# Design review: a minibinder against a HepT-like domain-containing protein

The target is a HepT-like domain-containing protein from Clostridia.

Target sequence: MSPDLMVMEARIRKELSQLQKLEKELAGILKAGETKMESVRLRAYASILHDFYSGIEKIFITIAREIDQSIPTGEGWHRQLLEQMTLDLPTKRPAVIDAKFAAQLQEYLSFRHRFRNLYGYELQWLKMEDLVKNMGPVLKDFKIYIEKFLGVLSDIMK

Starting binder sequence: SDYIERVRREFREIIEPYIDDPDVTEEMFKDLLEDTFFSFLRELGMDLLENGGDLSAEEIEEIFEEFYEAYEEISEELLEEFRRRH

Backbone model:
Amino acid sequence: MSPDLMVMEARIRKELSQLQKLEKELAGILKAGETKMESVRLRAYASILHDFYSGIEKIFITIAREIDQSIPTGEGWHRQLLEQMTLDLPTKRPAVIDAKFAAQLQEYLSFRHRFRNLYGYELQWLKMEDLVKNMGPVLKDFKIYIEKFLGVLSDIMK
Amino acid sequence: SDYIERVRREFREIIEPYIDDPDVTEEMFKDLLEDTFFSFLRELGMDLLENGGDLSAEEIEEIFEEFYEAYEEISEELLEEFRRRH
């Protein structure tokens, strides 16, 4: 594996480790249950969901920069980057994720967009419940996609 | 308060290396400001869950309001600095 790919892989694995820490934080809040500080709990959930997508996006930016050599710009670049990860780029790389999984990630991206605009003032558990409960399974699947992708890249670029 | 002043200082420390970075566009800089803010919001929330049990609901909301106000002020300052240097 080339030195550039080794650095890319190391950066991706560092970000995966940060995502795992977020999942542990989320699990801890869920185990503690509801308390009199519900507004703080809702903000904590929302912030974890926000950072979850941001961490995934950092991995996608790393791939787009180091392999694709093309990062979307302009309005809507977050959504365009997510879509880019579903593309098979002949001579460069296979798709990182499939369209069905990208649709799941789109729910987290949409939440991050709304959360940034509200600064936590209108948080509702019902609107976050599925995202919170599914974050662990989504992270597990994401790690499988990334490990498969890195394995394929390693075999191609030997 | 002391907490808010610490947040302002640490926020600037994280963002400052990017103000002069020629590879950073304004869109990327704005995204970095938001990501950094929400990371601090997460840390605040976790701290309050662990250590804020004696605070009233009103005191908690005041802390978040001060935090949001501090972010608006420091992010505006840093964005202006970024624009002046680019």

Nothing here was measured in an experiment: the structures and the effects on binding alike are computational predictions.

1. Trial 1 tested L41N on the starting design. As far as binding the target goes, the substitution was predicted to be detrimental. L41 sat on the binder's helix 2, with its side chain against the target's F115. N41 lost that contact and formed a hydrogen bond to the target's S47 instead, while the binder's D35 gained a salt bridge with the target's R112. These polar gains evidently did not compensate, probably because a small polar side chain is a poor substitute for leucine beside an aromatic ring. The starting design remained the working design.

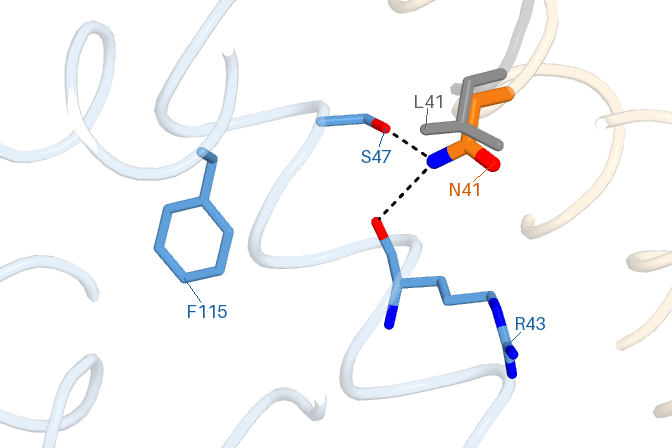
L41N, with the old side chain in gray, the new one in orange and the target's R43, S47 and F115 in blue. The close-ups each come from a single predicted structure, whose polar contacts are dashed; only those that persist from model to model count as bonds in the text.

2. Trial 2 tested R42N. In this model, the substitution appeared to leave the binder much worse at binding the target. R42, also on helix 2, lay against the target's L22, S47, I48 and D51 and formed salt bridges with its E25 and D51. N42 kept only the contact with S47 and a hydrogen bond to E25. The likely reason is that asparagine is shorter and uncharged, so it could neither reach as far nor pair with two acids. The binder's D31 also lost its contact with the target's W77. L41 and R42 both stayed.

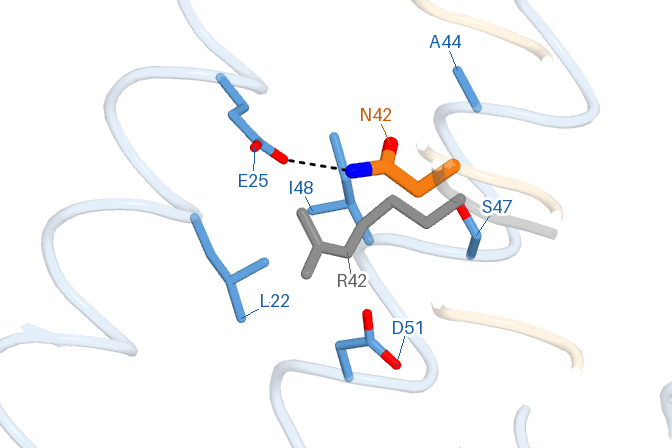
R42N beside the target's L22, E25, A44, S47, I48 and D51.

3. Trial 3 combined L49V on helix 2 with E72M on helix 3. Together they appeared to impair predicted binding to the target severely. L49 had packed against the target's I29, V40 and R41, whereas the smaller V49 only grazed V40 and A44. E72 had made marginal contact with the target's Y119, and M72 made none that lasted. The loss of nonpolar contact at position 49 is the more visible change, but the pair was not separated, so the blame cannot be assigned. Neither substitution was kept.

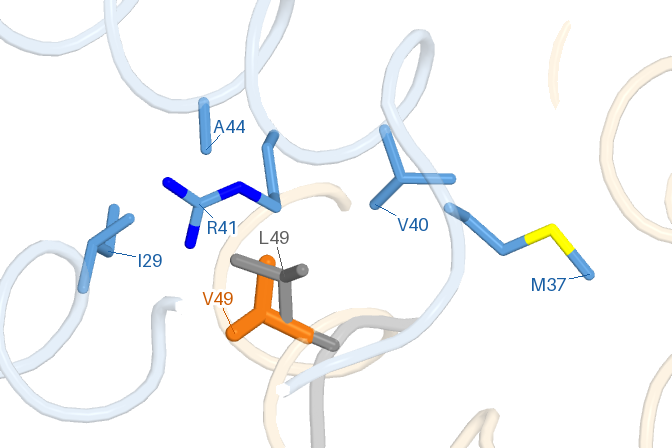
L49V, with the target's I29, M37, V40, R41 and A44.

4. Trial 4 tested T25S, in a loop of the binder. As far as binding the target goes, the substitution was predicted to be neutral. Neither T25 nor S25 held a steady contact with the target, and the two side chains are similar in size and polarity, which fits the lack of effect. T25 was retained.

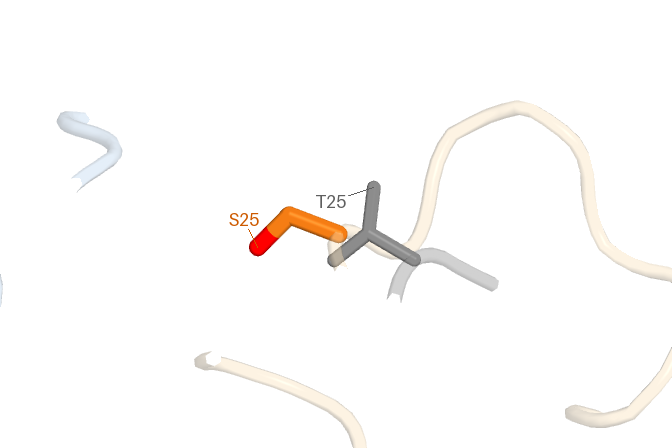
T25S, where no target residue lies close enough to be drawn.

5. Trial 5 combined R42Y and L49F on helix 2 with F64W on helix 3. In this model, the three together appeared to leave the binder much worse at binding the target. Before the change, R42 paired with the target's E25 and D51, L49 packed on I29, V40 and R41, and F64 packed on V40 and R43. The modelled placement of the new side chains was too uncertain to say what replaced those contacts. One plausible factor is that tyrosine cannot supply the positive charge that R42 offered to two acids. The working design was unchanged.

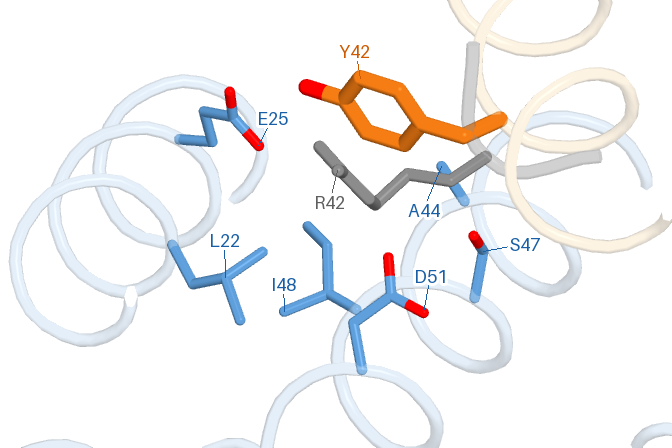
R42Y, with the target's L22, E25, A44, S47, I48 and D51.

6. Trial 6 combined E34K and L49V on helix 2 with F64M on helix 3. The set appeared to impair predicted binding to the target by a wide margin. E34 had formed a salt bridge with the target's R116, while L49 and F64 supplied nonpolar contacts around V40. Again the model gave no reliable position for the new side chains. K34 would place a positive charge where a negative one had faced an arginine, a likely source of repulsion, though the other two changes may have contributed. None was adopted.

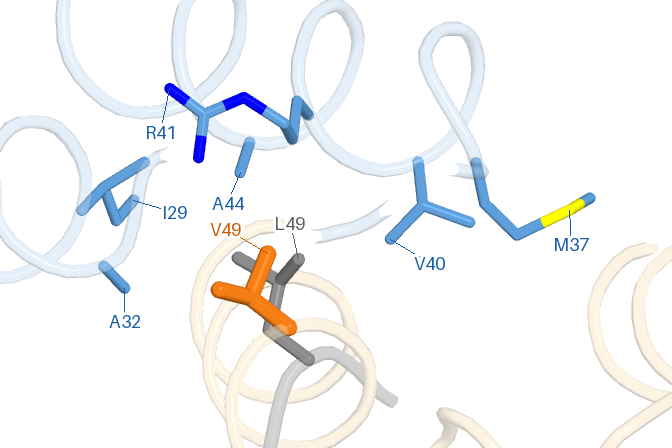
L49V, shown with the target's I29, A32, M37, V40, R41 and A44.

7. Trial 7 combined G52L, in a loop, with F64L on helix 3. As far as binding the target goes, the pair was predicted to be strongly detrimental. G52 had only skimmed the target's M37, and L52 packed against it properly. F64 had touched the target's V40 and R43, and L64 kept only R43. One contact gained and one lost do not explain so large a drop, and the two changes were not tested apart. G52 and F64 stayed in place.

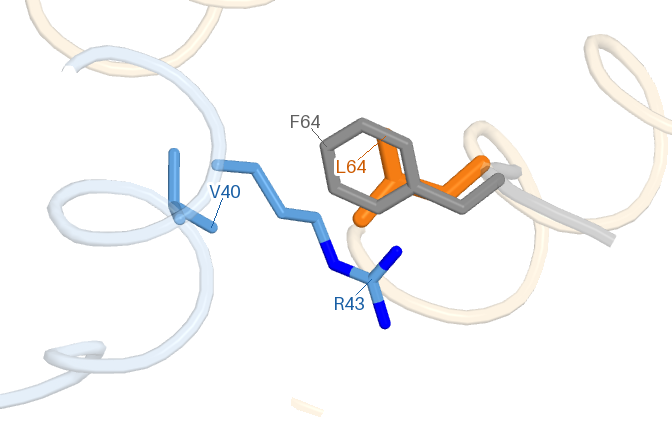
F64L beside the target's V40 and R43.

8. Trial 8 tested M28H, on helix 2. In this model, the substitution appeared to leave the binder better at binding the target. M28 had no steady contact with the target. H28 packed against the target's I71 and W77 and made a hydrogen bond to the backbone of its P72, while the binder's M46 lost its contact with E25. Histidine probably suits this spot because it is both aromatic, for W77, and polar, for the exposed backbone. M28H was carried forward into the working design.

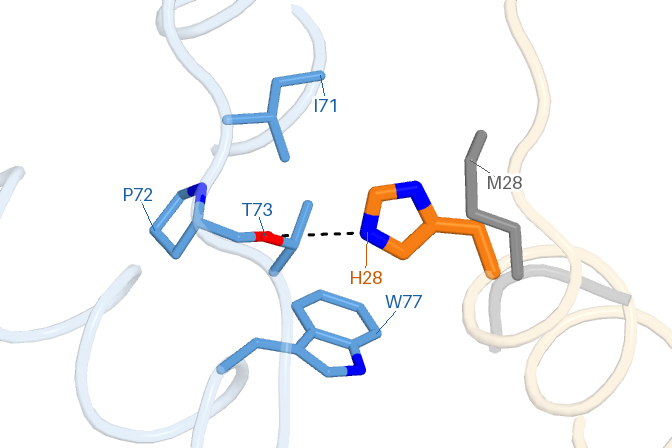
M28H, with the target's I71, P72, T73 and W77.

9. Trial 9 added M46L on helix 2 and F64Y on helix 3. The two together appeared to improve predicted binding to the target. M46 had packed on the target's I29, and L46 packed on both I29 and E25. F64 had touched V40 and R43, and Y64 was left with R43. The contacts hint that position 46 helped more, but neither change was tested alone, so the credit stays with the pair. Both were carried forward.

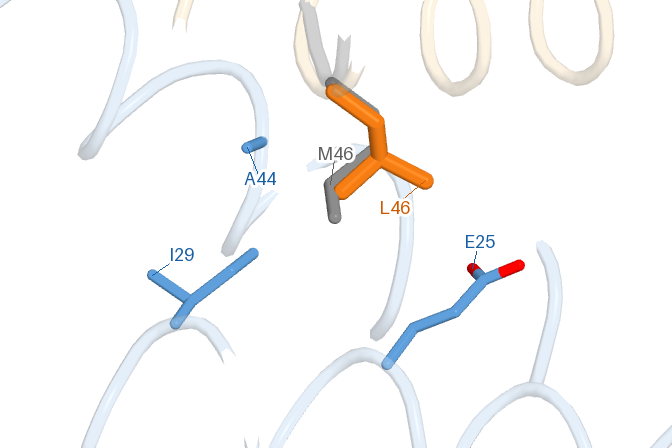
M46L beside the target's E25, I29 and A44.

10. Trial 10 added D35N, S39M and G45S, all on helix 2. As far as binding the target goes, the combination was predicted to be beneficial. N35 kept the hydrogen bond to the target's S54 but gave up the salt bridge D35 had made with R116. M39, like S39, touched D51 only lightly. G45 had barely met V40, while S45 packed on the target's R43 and A44, plausibly because it has a side chain to offer. Nearby, L41 gained contact with S47, and D31 exchanged a salt bridge with R116 for one with R112. F38 lost its contacts with R116 and Y119. Which substitution mattered most is unknown; all three joined the working design.

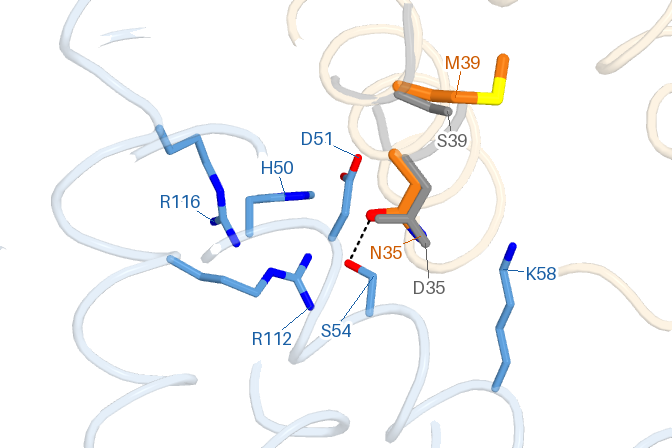
D35N and S39M, with the target's H50, D51, S54, K58, R112 and R116.

11. Trial 11 combined F38L and R42I on helix 2 with Y68W on helix 3. In this model, the three appeared to leave the binder much worse at binding the target. I42 still packed on the target's S47, I48 and D51 but lost L22 and both salt bridges. L38 kept H50 and F115 but not S47. W68 stayed against Y119 without the hydrogen bonds Y68 had made to R43 and to the backbone of Y119. Loss of the charge at position 42 is a likely contributor, since nonpolar isoleucine cannot pair with E25 or D51. All three were dropped.

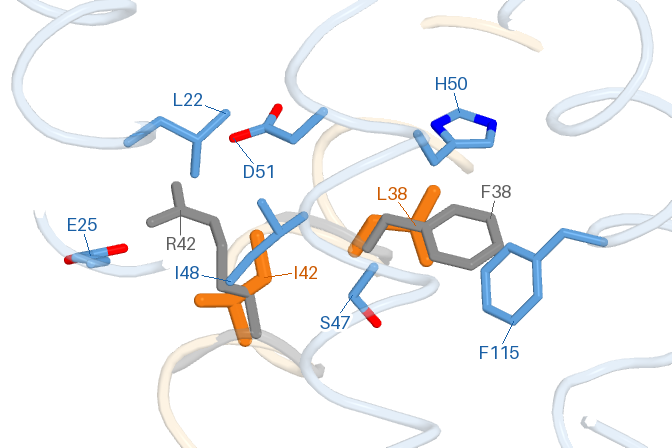
R42I and F38L, with the target's L22, E25, S47, I48, H50, D51 and F115.

12. Trial 12 tested F38Y on its own. The substitution appeared to have no effect on predicted binding to the target. F38 had packed on the target's S47, H50 and F115. Y38 kept S47 and H50, exchanged the packing on F115 for L118, and made a hydrogen bond to the backbone of F115. Tyrosine retains the aromatic ring, which may be why the exchange balanced out. F38 was retained.

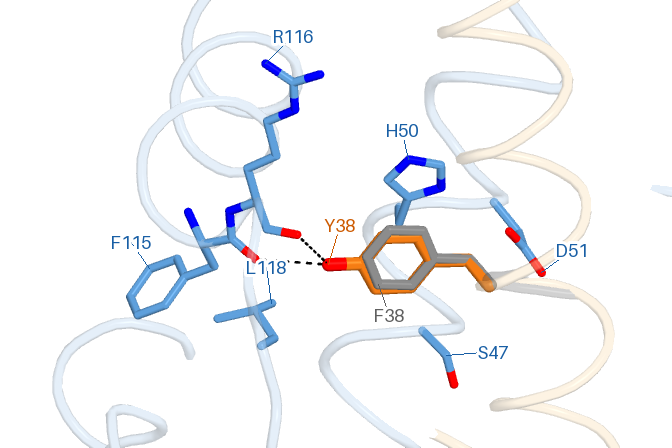
F38Y, with the target's S47, H50, D51, F115, R116 and L118.

13. Trial 13 combined T25R in a loop, D31S on helix 2 and E61K on helix 3. As far as binding the target goes, the set was predicted to be neutral. R25 still packed on the target's T73. S31 kept W77 but lost the hydrogen bond to H78 and the salt bridge with R112. K61 lost E61's hydrogen bond to S39 and salt bridge with R43. Against that, D31 had sat close to the target's E57, so removing its negative charge may have relieved some repulsion. The binder's E27 also gained contacts with G74 and W77. The working design stood.

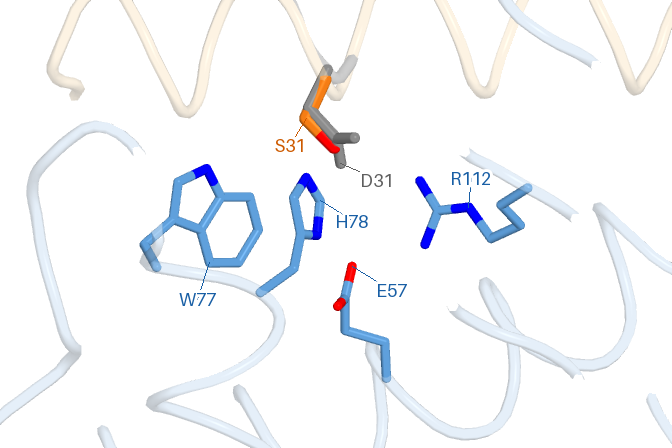
D31S beside the target's E57, W77, H78 and R112.

14. Trial 14 combined E34W and F38L, both on helix 2. In this model, the pair appeared to leave the binder much worse at binding the target. E34 had formed salt bridges with the target's R112 and R116. W34 gained broad contact with H50, F115, R116 and Y119, plus a hydrogen bond to H50, but could not replace the negative charge facing two arginines, which may have been costly. L38 lost S47, and H28 lost its hydrogen bond to the backbone of P72. The shares of the two changes remain unresolved, and neither was kept.

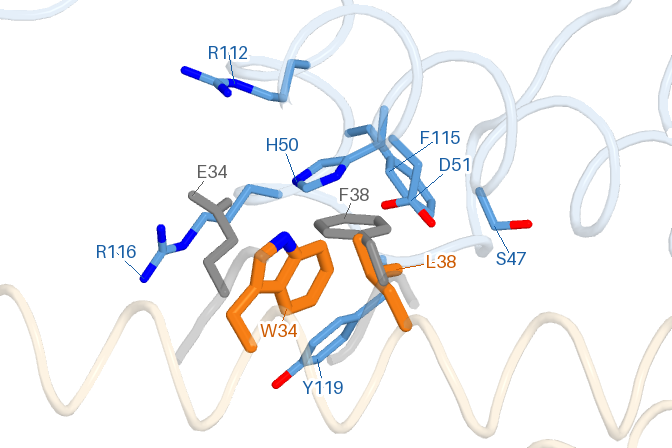
F38L and E34W, with the target's S47, H50, D51, R112, F115, R116 and Y119.

15. Trial 15 combined S45V and L46I on helix 2 with Y64I on helix 3. Together they appeared to impair predicted binding to the target. V45 held the target's R43 and A44 and added V40. I46 kept E25 but lost I29, and I64 kept R43 but lost V40. F38 and N35 gained contacts with R116, while L41 lost S47 and E61 lost its hydrogen bond to S39. The weaker nonpolar contact at positions 46 and 64 may outweigh the gains, though the trial cannot separate them. S45, L46 and Y64 stayed.

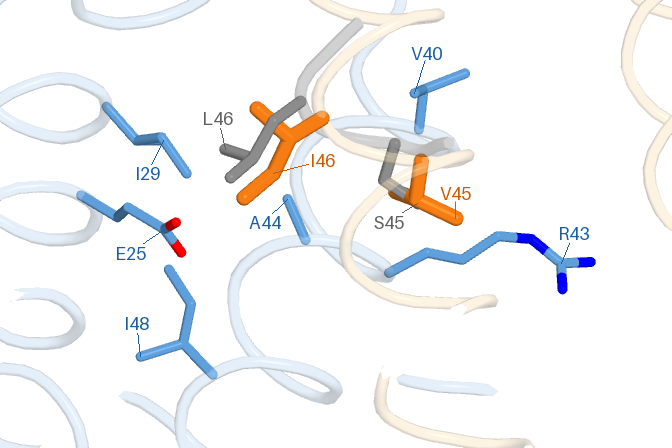
S45V and L46I, with the target's E25, I29, V40, R43, A44 and I48.

16. Trial 16 combined H28Y and L49R on helix 2 with E61D on helix 3. As far as binding the target goes, the combination was predicted to be detrimental. Y28 still packed on the target's W77 but lost the hydrogen bond to the backbone of P72. R49 kept I29 and lost M37, V40 and R41. D61 lost E61's contacts with S39 and R43. A charged arginine is a doubtful fit among the nonpolar I29, M37 and V40, but the other two changes could also have contributed. None was adopted.

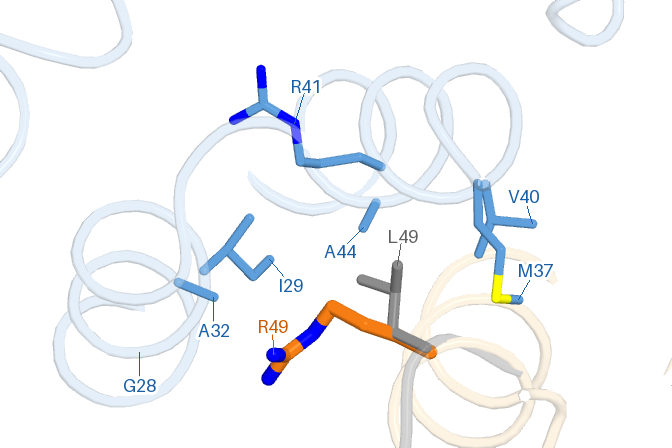
L49R, with the target's G28, I29, A32, M37, V40, R41 and A44.

17. Trial 17 tested G52S, in a loop. In this model, the substitution appeared to leave the binder no better or worse at binding the target. S52, like G52, only brushed the target's M37, in keeping with a small change at the margin of the interface. L48 lost its contact with V40, and L49 its contact with M37, without a visible penalty. G52 was retained.

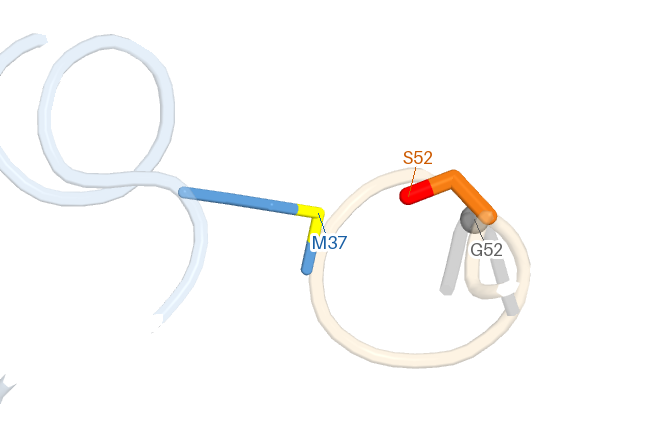
G52S beside the target's M37.

The best design overall was therefore the one reached in trial 10, carrying M28H, D35N, S39M, G45S, M46L and F64Y. It was predicted to bind far better than the starting design.

Final binder sequence: SDYIERVRREFREIIEPYIDDPDVTEEHFKDLLENTFFMFLRELSLDLLENGGDLSAEEIEEIYEEFYEAYEEISEELLEEFRRRH

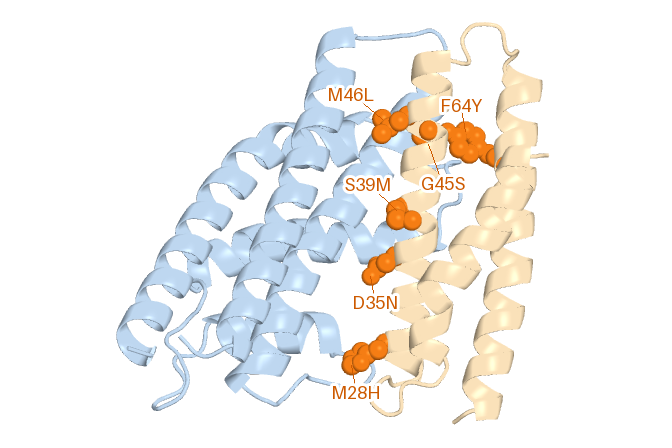
The whole final complex, with the target in pale blue, the binder in pale orange and the side chains that differ from the start as orange spheres.

## What this target wants from a binder

The predictions favor a helix 2 that carries most of the interface, supported by helix 3. The clearest need is a long, positively charged side chain at position 42, facing the target's E25 and D51: asparagine alone was strongly unfavorable there, and tyrosine and isoleucine appeared only in sets that fared as badly. Position 41 favors leucine over asparagine, against F115.

Position 28 favors histidine, which meets W77 and the backbone of P72; it beat methionine on its own, while tyrosine was tried only in a losing set. Position 38 accepts phenylalanine or tyrosine equally, whereas leucine appeared only in two strongly unfavorable combinations.

Other lessons are less certain because changes came together. Leucine looks best at position 49, near I29, M37 and V40, since valine, phenylalanine and arginine all came in losing sets. A negative charge at position 34, facing R112 and R116, seems worth keeping. Leucine at 46, serine at 45 and tyrosine at 64 belong to the favored design, but their separate shares are unknown.

Small changes at loop positions 25 and 52 look tolerable, though leucine at 52 came in a losing pair. Above all, the predictions advise against giving up the charge at 42 or trimming the nonpolar contacts of helix 2 for the sake of a new hydrogen bond.